# A helical minibinder against a T9SS type A sorting domain

The surface covered by the binder was a largely hydrophobic stretch of strands and adjoining loops on a T9SS type A sorting domain-containing protein from Ignavibacteriota. An 87-residue minibinder lay across it, making contact through two helices. All structures and binding effects described here were predicted by computation, and none was measured in the laboratory.

Target sequence: MKSQTNFSLEQNYPNPFNPVTKISFHIPNVGDALYASATLGIYNILGELVTTLINQNLSAGKYEIEFDASNLTSGIYYYRLLTNNFTQTRKMLLVK

Starting binder: DRIEEIKETMETIEDVLKVLRKYVKYLEKQGGKNGASERLKKVKEQIKNFEKQYALLMKKLEKEEAKAKKSGEDSKSAKKKKKKKNQ

Computed backbone of the complex, before any changes:
């Protein structure tokens, strides 16, 4: 499999969304380790944590997480994938 | 959060507000026909929420710009201290 040798965090789909979207990311093989510690969090525009979608050790592979924002107001939110070796943040647009 | 990221997010909100405000004008011309009154209430609430986010980002941008300026001023203050010592 040549398509994903690195971590990646994809743009959520749909975007804009109402109130459900999917967030996808990839965990590559990391040296000799079978697992990577991974956190996927949702943050407001002030950078405050709204909720944590993933906080666990994950094996290499592609992941798809459903996020339901029914309890949030319309606006822009960030989602961030954080591992020991990778950090990426993306914006998503909630229009309820 | 970097200053550039905040500015990009504020630009996105400006674009969204422009679209929503045009939609309000369209809905107001409908005069309550075809559910326009109910949709108008919803769009006005969306505008309120985006305006709140924009105001919060403006305050955050001011704070971040002040931090960057303060770091530059601390460097200038160190140079001033050296100059005064050499007098």
């Amino acid at each position: 499999m040549k398509s994903q040798t690195n971590f990646s965090l994809e743009q959520n789909y749909p975007n804009p969304f109402n109130p459900v979207t999917k967030i996808s990311f990839h965990i590559p093989n990391v040296g000799d380790a079978l697992y990577a510690s991974a956190t996927l969090g949702i943050y407001n525009i002030l950078g405050e944590l709204v909720t944590t979608l993933i906080n666990q050790n994950l094996s290499a592979g592609k992941y798809e997480i459903e996020f339901d924002a029914s309890n949030l107001t319309s606006g822009i939110y960030y989602y961030r994938l954080l591992t020991n070796n990778f950090t990426q943040t993306r914006k998503m647009l909630l229009v309820k | 959060d970097r200053i550039e990221e905040i500015k990009e997010t504020m630009e996105t909100i400006e674009d969204v507000l422009k679209v929503l405000r045009k939609y309000v004008k369209y809905l107001e011309k409908q005069g309550g026909k075809n559910g326009a009154s109910e949709r108008l209430k919803k769009v006005k609430e969306q505008i309120k929420n985006f305006e709140k986010q924009y105001a919060l980002l403006m305050k955050k941008l001011e704070k971040e710009e002040a931090k960057a300026k303060k770091s530059g001023e601390d460097s200038k203050s160190a140079k001033k201290k050296k100059k005064k010592k050499n007098q």

The binder's first helix ran over target Ile76, Tyr78, Lys91 and Leu93. Its second helix reached from target Val95 and Lys96, past Ser74 and Gly75, to the loop bearing Ile45 and Leu46. Each step mutated the best design so far, called the parent, and was judged against it.

## Around target Ile45 and Ile76

On mutation of binder leucine 56 to glutamine, predicted binding was essentially unaffected. The leucine, in the second helix, had packed against target Ile45, whereas the glutamine only grazed Ile45 and Leu46. Binder Lys60 gained a hydrogen bond to the backbone of target Leu46, which may have offset the lost packing. The parent was retained.

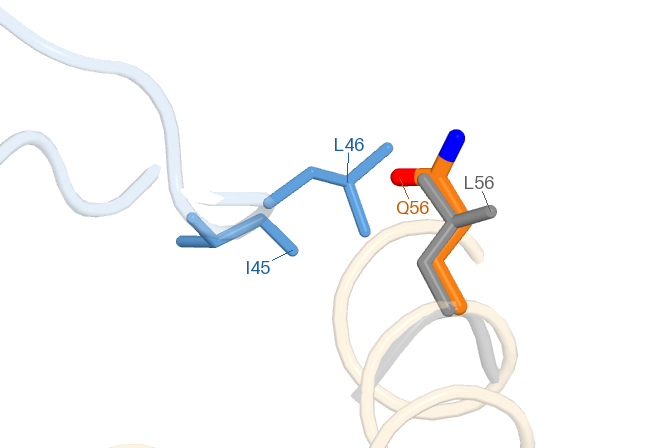
Leucine 56 to glutamine beside target Ile45 and Leu46, with the old side chain in gray, the new one in orange and target residues in blue. Here and below, any dashes link polar atoms that lie close in one sampled model; a bond that most other predictions lack is treated as absent in the text.

The variant changing binder isoleucine 13 to lysine was severely impaired in predicted binding. The isoleucine had rested on target Ile76 from the first helix, and with lysine no reliable complex could be modelled. A charge was probably hard to accommodate against this hydrophobic side chain. The mutation was discarded.

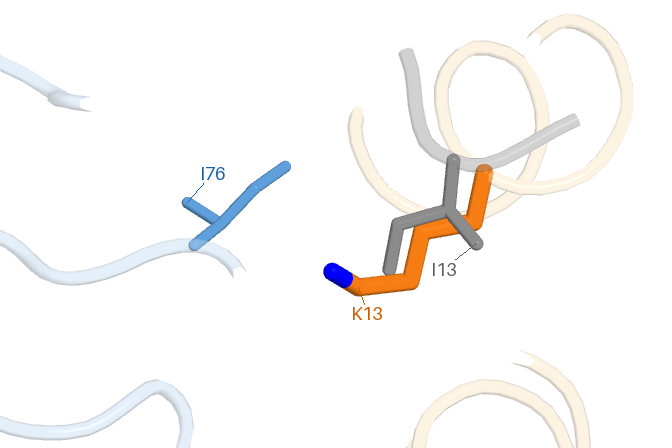
Isoleucine 13 to lysine near target Ile76, with the variant superimposed on the parent's pose.

## The first helix and the target strands

Mutating binder glutamate 5 to methionine and asparagine 49 to aspartate made the design bind better in the prediction. Met5 kept the glutamate's contact with target Tyr78 and added Thr89, plausibly because a flexible nonpolar chain suited that strand surface. In the second helix, Asp49 lay against target Ser74 as the asparagine had, while binder Thr9 lost its contact with target Lys91. Neither mutation was tested alone, and both were carried forward.

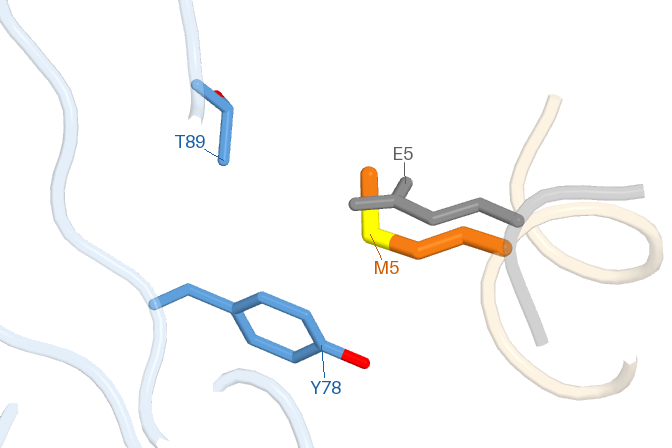
Glutamate 5 to methionine, shown with target Tyr78 and Thr89.

Carrying threonine 12 to aspartate and aspartate 15 to arginine, the binder was predicted to bind better than the parent. In that parent, Thr12 had only brushed target Ile76 and Lys91, but Asp12 formed a salt bridge with Lys91. Binder position 15 made no consistent target contact with either side chain. The new charge pair was a plausible explanation, although the step did not isolate it. Both mutations entered the parent.

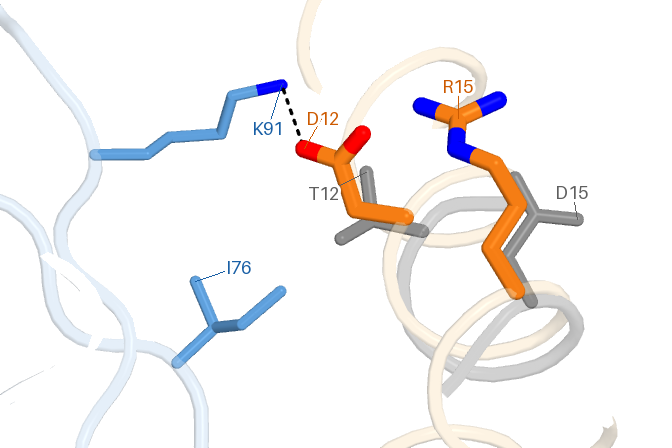
Threonine 12 to aspartate and aspartate 15 to arginine, shown with target Ile76 and Lys91.

Changing binder glutamate 8 to valine and isoleucine 13 to arginine produced a steep decline in predicted binding. Glu8 had formed a salt bridge with target Lys91 and Ile13 had packed against target Ile76, but the variant had no dependable bound structure. The earlier lysine result suggested that a positive charge at position 13 could have been enough, leaving the valine's effect unknown. Neither was kept.

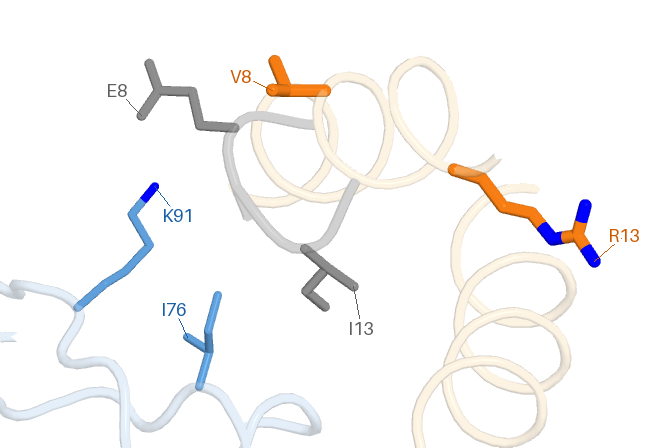
Glutamate 8 to valine and isoleucine 13 to arginine near target Ile76 and Lys91, with the variant overlaid on the parent's pose.

## The target backbone at Gly75 and Ile76

With binder glutamine 53 changed to leucine, predicted binding suffered badly. From the second helix, the glutamine had packed against target Ile45 and Gly75 and hydrogen-bonded to the backbone of Ile76. The variant could not be placed on the target with confidence. Leucine cannot make that side-chain bond and may have left a backbone group covered but unpaired. Gln53 stayed.

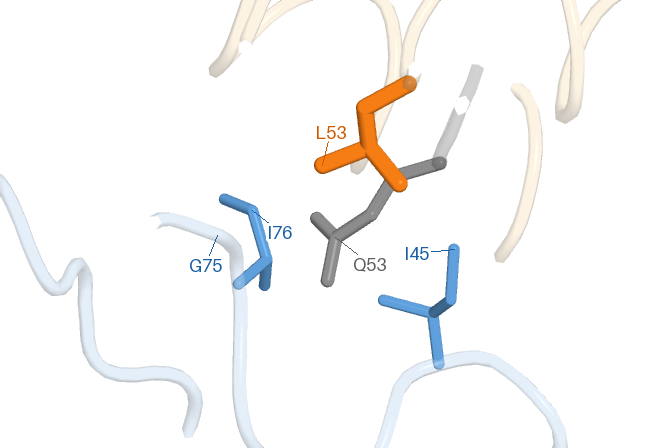
Glutamine 53 to leucine, shown with target Ile45, Gly75 and Ile76.

The variant changing binder glutamine 53 to aspartate was also heavily impaired in the prediction. Again no credible complex emerged, so polarity alone did not replace the glutamine's contacts. Aspartate is shorter, charged and lacks a side-chain hydrogen-bond donor, any of which could have mattered at the target backbone. The parent was unchanged.

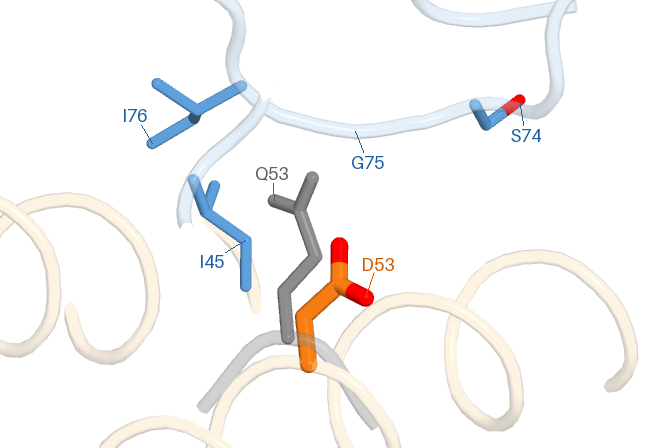
Glutamine 53 to aspartate, shown with target Ile45, Ser74, Gly75 and Ile76.

## The edges of the interface

Mutating binder glutamate 8 to serine improved the design's predicted binding. The salt bridge with target Lys91 gave way to hydrogen bonds with that lysine from the serine's side chain and backbone, and binder Thr9 gained packing against target Tyr78. With binder Asp12 already pairing with Lys91, another acid may have been dispensable, and a smaller residue may have let the helix sit closer. Ser8 was carried forward.

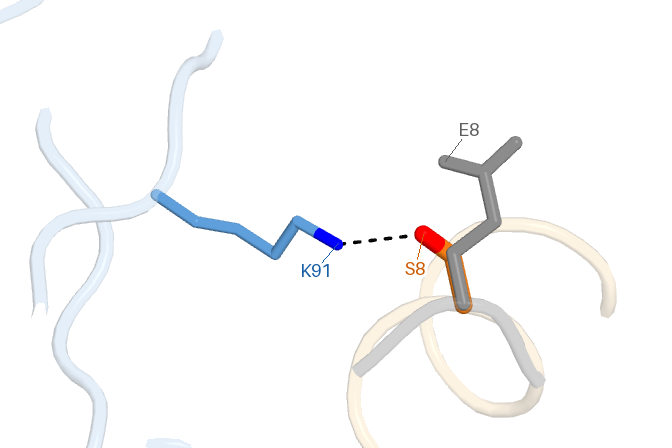
Glutamate 8 to serine, shown with target Lys91.

Carrying leucine 56 to glutamine, now in the updated background, the binder was predicted to bind much like the parent. This time the glutamine packed against target Ile45 as the leucine did. Together with the earlier result, this suggested that the position did not need a strictly hydrophobic side chain. Leu56 was retained.

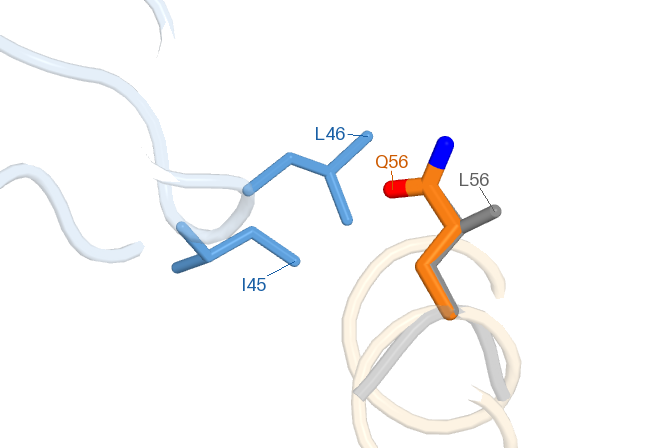
Leucine 56 to glutamine, shown with target Ile45 and Leu46.

Changing binder leucine 56 to isoleucine and lysine 60 to arginine brought a decline in predicted binding. Ile56 touched target Leu46 as well as Ile45, and Arg60 kept the lysine's contact with Leu46 while adding a hydrogen bond to the Ile45 backbone. On the other helix, binder Thr9 lost its packing against target Tyr78. The local gains did not explain the decline, which could not be assigned to either mutation. Both were dropped.

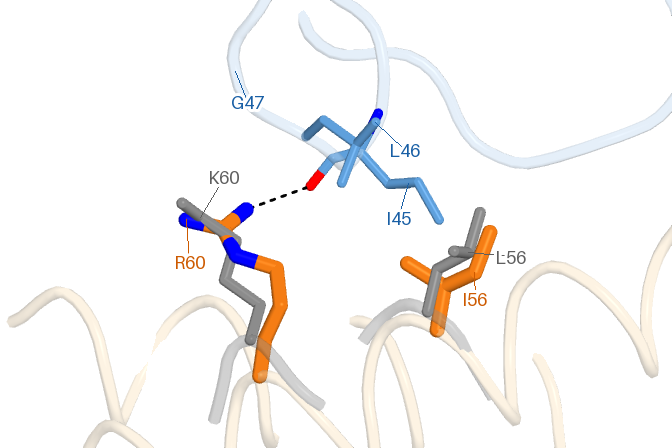
Leucine 56 to isoleucine and lysine 60 to arginine, shown with target Ile45, Leu46 and Gly47.

On mutation of binder glutamine 46 to arginine, predicted binding suffered. The arginine preserved the hydrogen bond to the backbone of target Lys96 and added packing against Val95, while binder Asp12 gained contact with target Ile76. However, binder Met5 left target Thr89, Ser8 lost its backbone bond to target Lys91, and Thr9 stopped packing against target Tyr78. The longer side chain may have shifted the binder at the first helix's expense. Gln46 was kept.

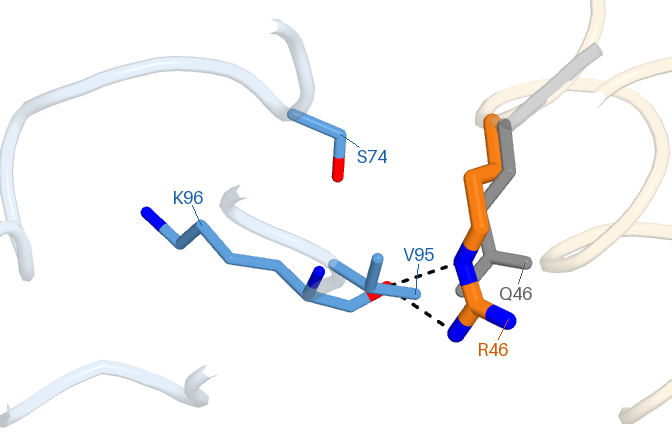
Glutamine 46 to arginine, shown with target Ser74, Val95 and Lys96.

## Across the strand surface

The variant changing binder phenylalanine 50 to valine was greatly impaired in predicted binding. The ring had covered target Ser74, Gly75 and Leu93, whereas valine scarcely reached Gly75. Binder Gln46 picked up target Ser74, but Met5 and Thr9 lost packing against target Thr89 and Tyr78, respectively. Valine was probably too small to fill the space over the glycine, which has no side chain to offer. Phe50 remained.

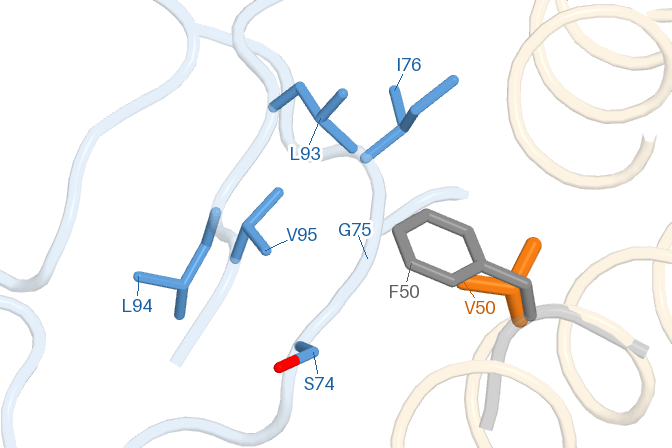
Phenylalanine 50 to valine, shown with target Ser74, Gly75, Ile76, Leu93, Leu94 and Val95.

Mutating binder glutamine 53 to leucine in the current parent made its predicted binding far worse. As before, no trustworthy complex replaced the one in which glutamine met target Ile45, Gly75 and the Ile76 backbone. Gaining Ser8 had evidently not relaxed the need for these contacts, and the leucine was rejected.

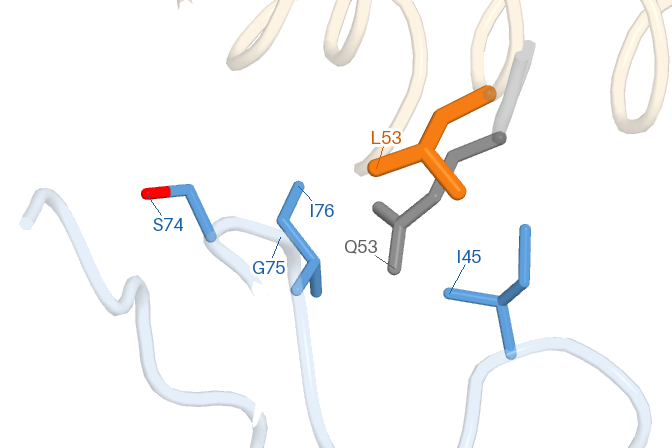
Glutamine 53 to leucine, shown with target Ile45, Ser74, Gly75 and Ile76.

Carrying valine 16 to leucine, the binder was predicted to bind far worse than the parent. Both side chains packed against target Leu93 from the first helix. Elsewhere, binder Thr9, Asp49 and Leu56 lost packing against target Tyr78, Ser74 and Ile45, respectively. Losses on both helices suggested that the larger residue propped the binder away from the surface. Val16 was retained.

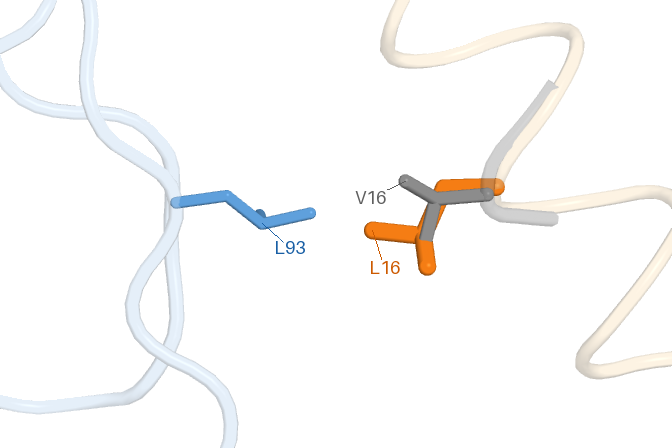
Valine 16 to leucine, shown with target Leu93.

Changing binder aspartate 12 to tyrosine led to a large drop in predicted binding. The tyrosine packed against target Ile76, Lys91 and Leu93 and hydrogen-bonded to target Asn15, but the salt bridge with Lys91 was gone. Although binder Thr9 gained contact with Lys91, it stopped packing on target Tyr78, Ser8 lost its backbone bond to Lys91, and Phe50 left target Ser74. The ring's broader contact apparently did not repay the lost charge pair and disturbed fit. Asp12 stayed.

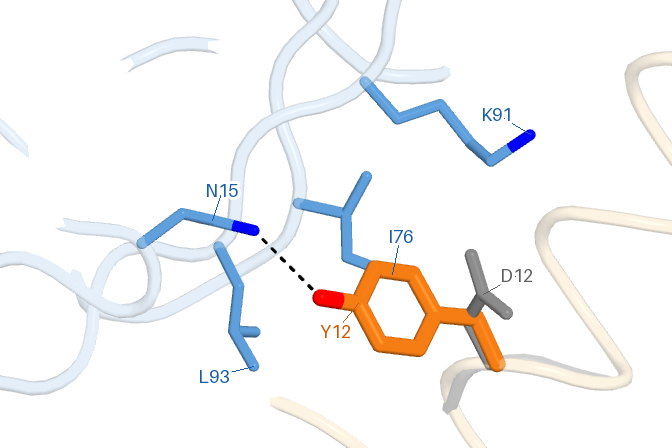
Aspartate 12 to tyrosine, shown with target Asn15, Ile76, Lys91 and Leu93.

With binder methionine 5 changed to tyrosine and glutamine 53 to leucine, predicted binding suffered severely. Met5 had lain against target Tyr78, Thr89 and Lys91, and Gln53 had bonded to the target's Ile76 backbone, but the variant's placement was unreliable. Leu53 alone had the same effect, so nothing could be concluded about Tyr5. Neither mutation was adopted.

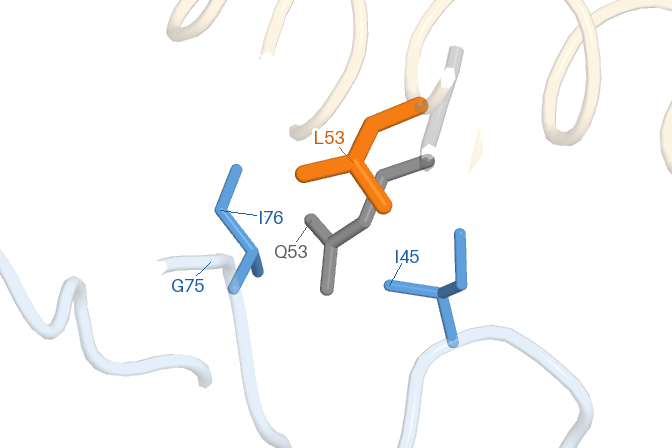
Glutamine 53 to leucine, shown with target Ile45, Gly75 and Ile76.

The variant changing binder methionine 5 to aspartate and valine 16 to leucine was strongly impaired in the prediction. No convincing complex was obtained. Leu16, facing target Leu93, had been damaging alone but had still allowed a modelled interface. Losing the methionine's packing over target Tyr78, Thr89 and Lys91 may therefore have added to the harm. The parent was kept.

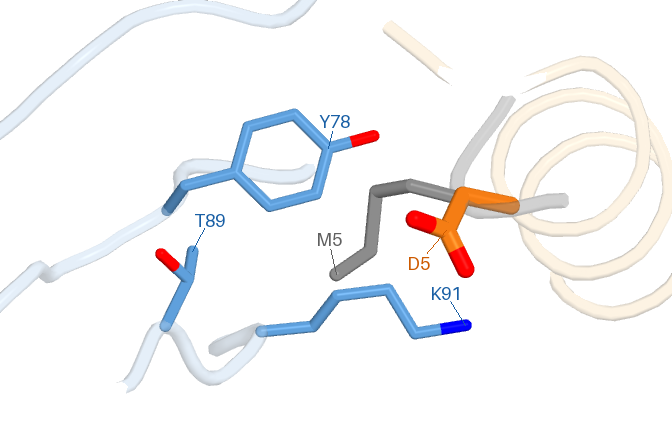
Methionine 5 to aspartate, shown with target Tyr78, Thr89 and Lys91.

## Near target Lys91, Val95 and Lys96

Mutating binder serine 8 to glutamate and glutamine 46 to alanine left predicted binding about the same. Glu8 made only glancing contact with target Lys91, and Ala46 skimmed target Ser74 and Lys96, so the hydrogen bonds from both positions disappeared. Binder Phe50 gained target Val95, while Met5 and Thr9 lost packing against target Lys91 and Tyr78, respectively. These contacts did not explain the tie, though neither Ser8 nor Gln46 appeared indispensable. The parent was retained.

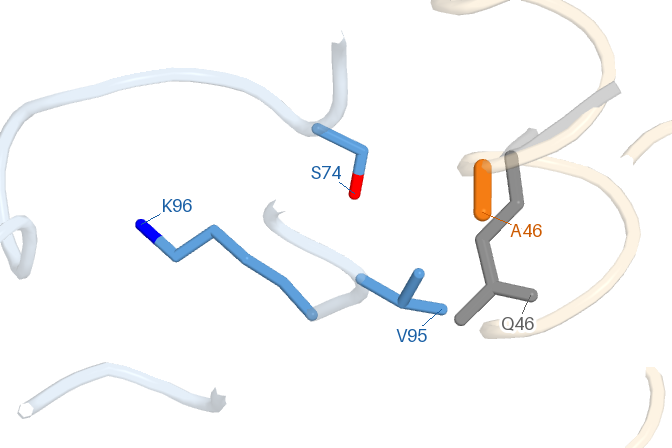
Glutamine 46 to alanine, shown with target Ser74, Val95 and Lys96.

Carrying leucine 20 to lysine, the binder was predicted to bind better than the parent. The leucine, in the first helix, had made no lasting target contact, and the lysine only just reached target Val95. Binder Asp12 gained packing against target Ile76, while Ser8 lost its backbone bond to target Lys91. These small changes offered no clear reason for the improvement. Lys20 was kept.

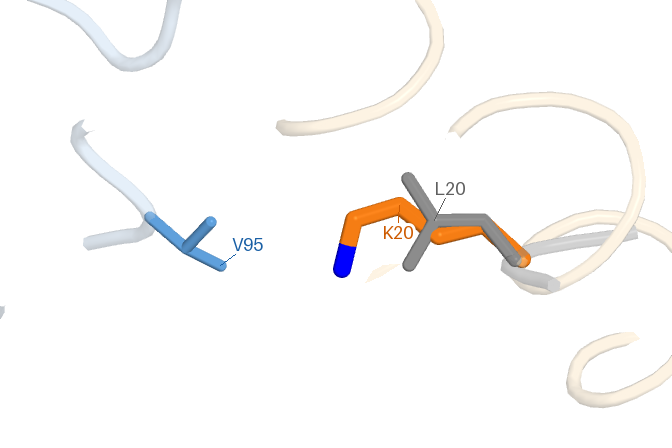
Leucine 20 to lysine, shown with target Val95.

## The resulting interface

The Lys20 variant was the best design overall, with a confidently modelled interface and far better predicted binding than the starting binder. It differed from the start by Met5, Ser8, Asp12, Arg15, Lys20 and Asp49.

Final binder: DRIEMIKSTMEDIERVLKVKRKYVKYLEKQGGKNGASERLKKVKEQIKDFEKQYALLMKKLEKEEAKAKKSGEDSKSAKKKKKKKNQ

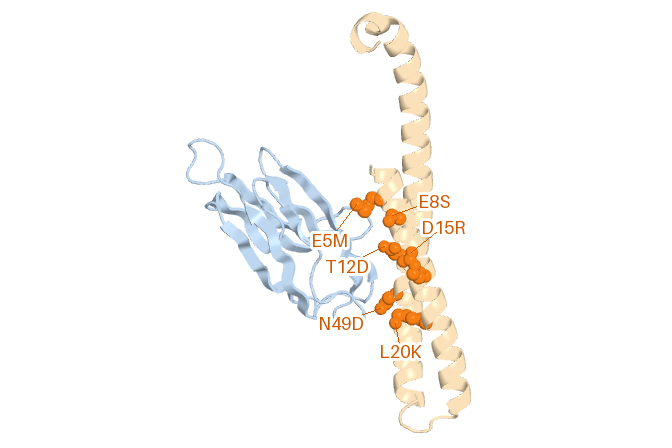
The whole final complex, with the target in pale blue, the binder in pale orange and side chains that differ from the start as orange spheres.

For this target, the predictions favored a closely fitted hydrophobic center: binder Ile13 on target Ile76, a compact Val16 on target Leu93, and a large Phe50 over target Ser74, Gly75 and Leu93. Beside these, they favored glutamine at binder position 53, whose neutral amide reached the target's Ile76 backbone.

Along the first helix, the preferred designs paired Asp12 with target Lys91, placed a small polar Ser8 beside that lysine, and brought Met5 and Thr9 against target Tyr78. Met5 and Asp12 each arrived with another mutation, so their individual benefits remained inferences. Lysine was preferred to leucine at binder position 20, while position 56, against target Ile45, accepted leucine or glutamine.

The predictions argued against a positive charge at binder position 13, leucine at 16, a small side chain at 50, leucine or aspartate at 53, tyrosine at 12 and arginine at 46. Added contacts at one site were a poor guide when they came with losses elsewhere, and the favored designs kept both helices seated on the target.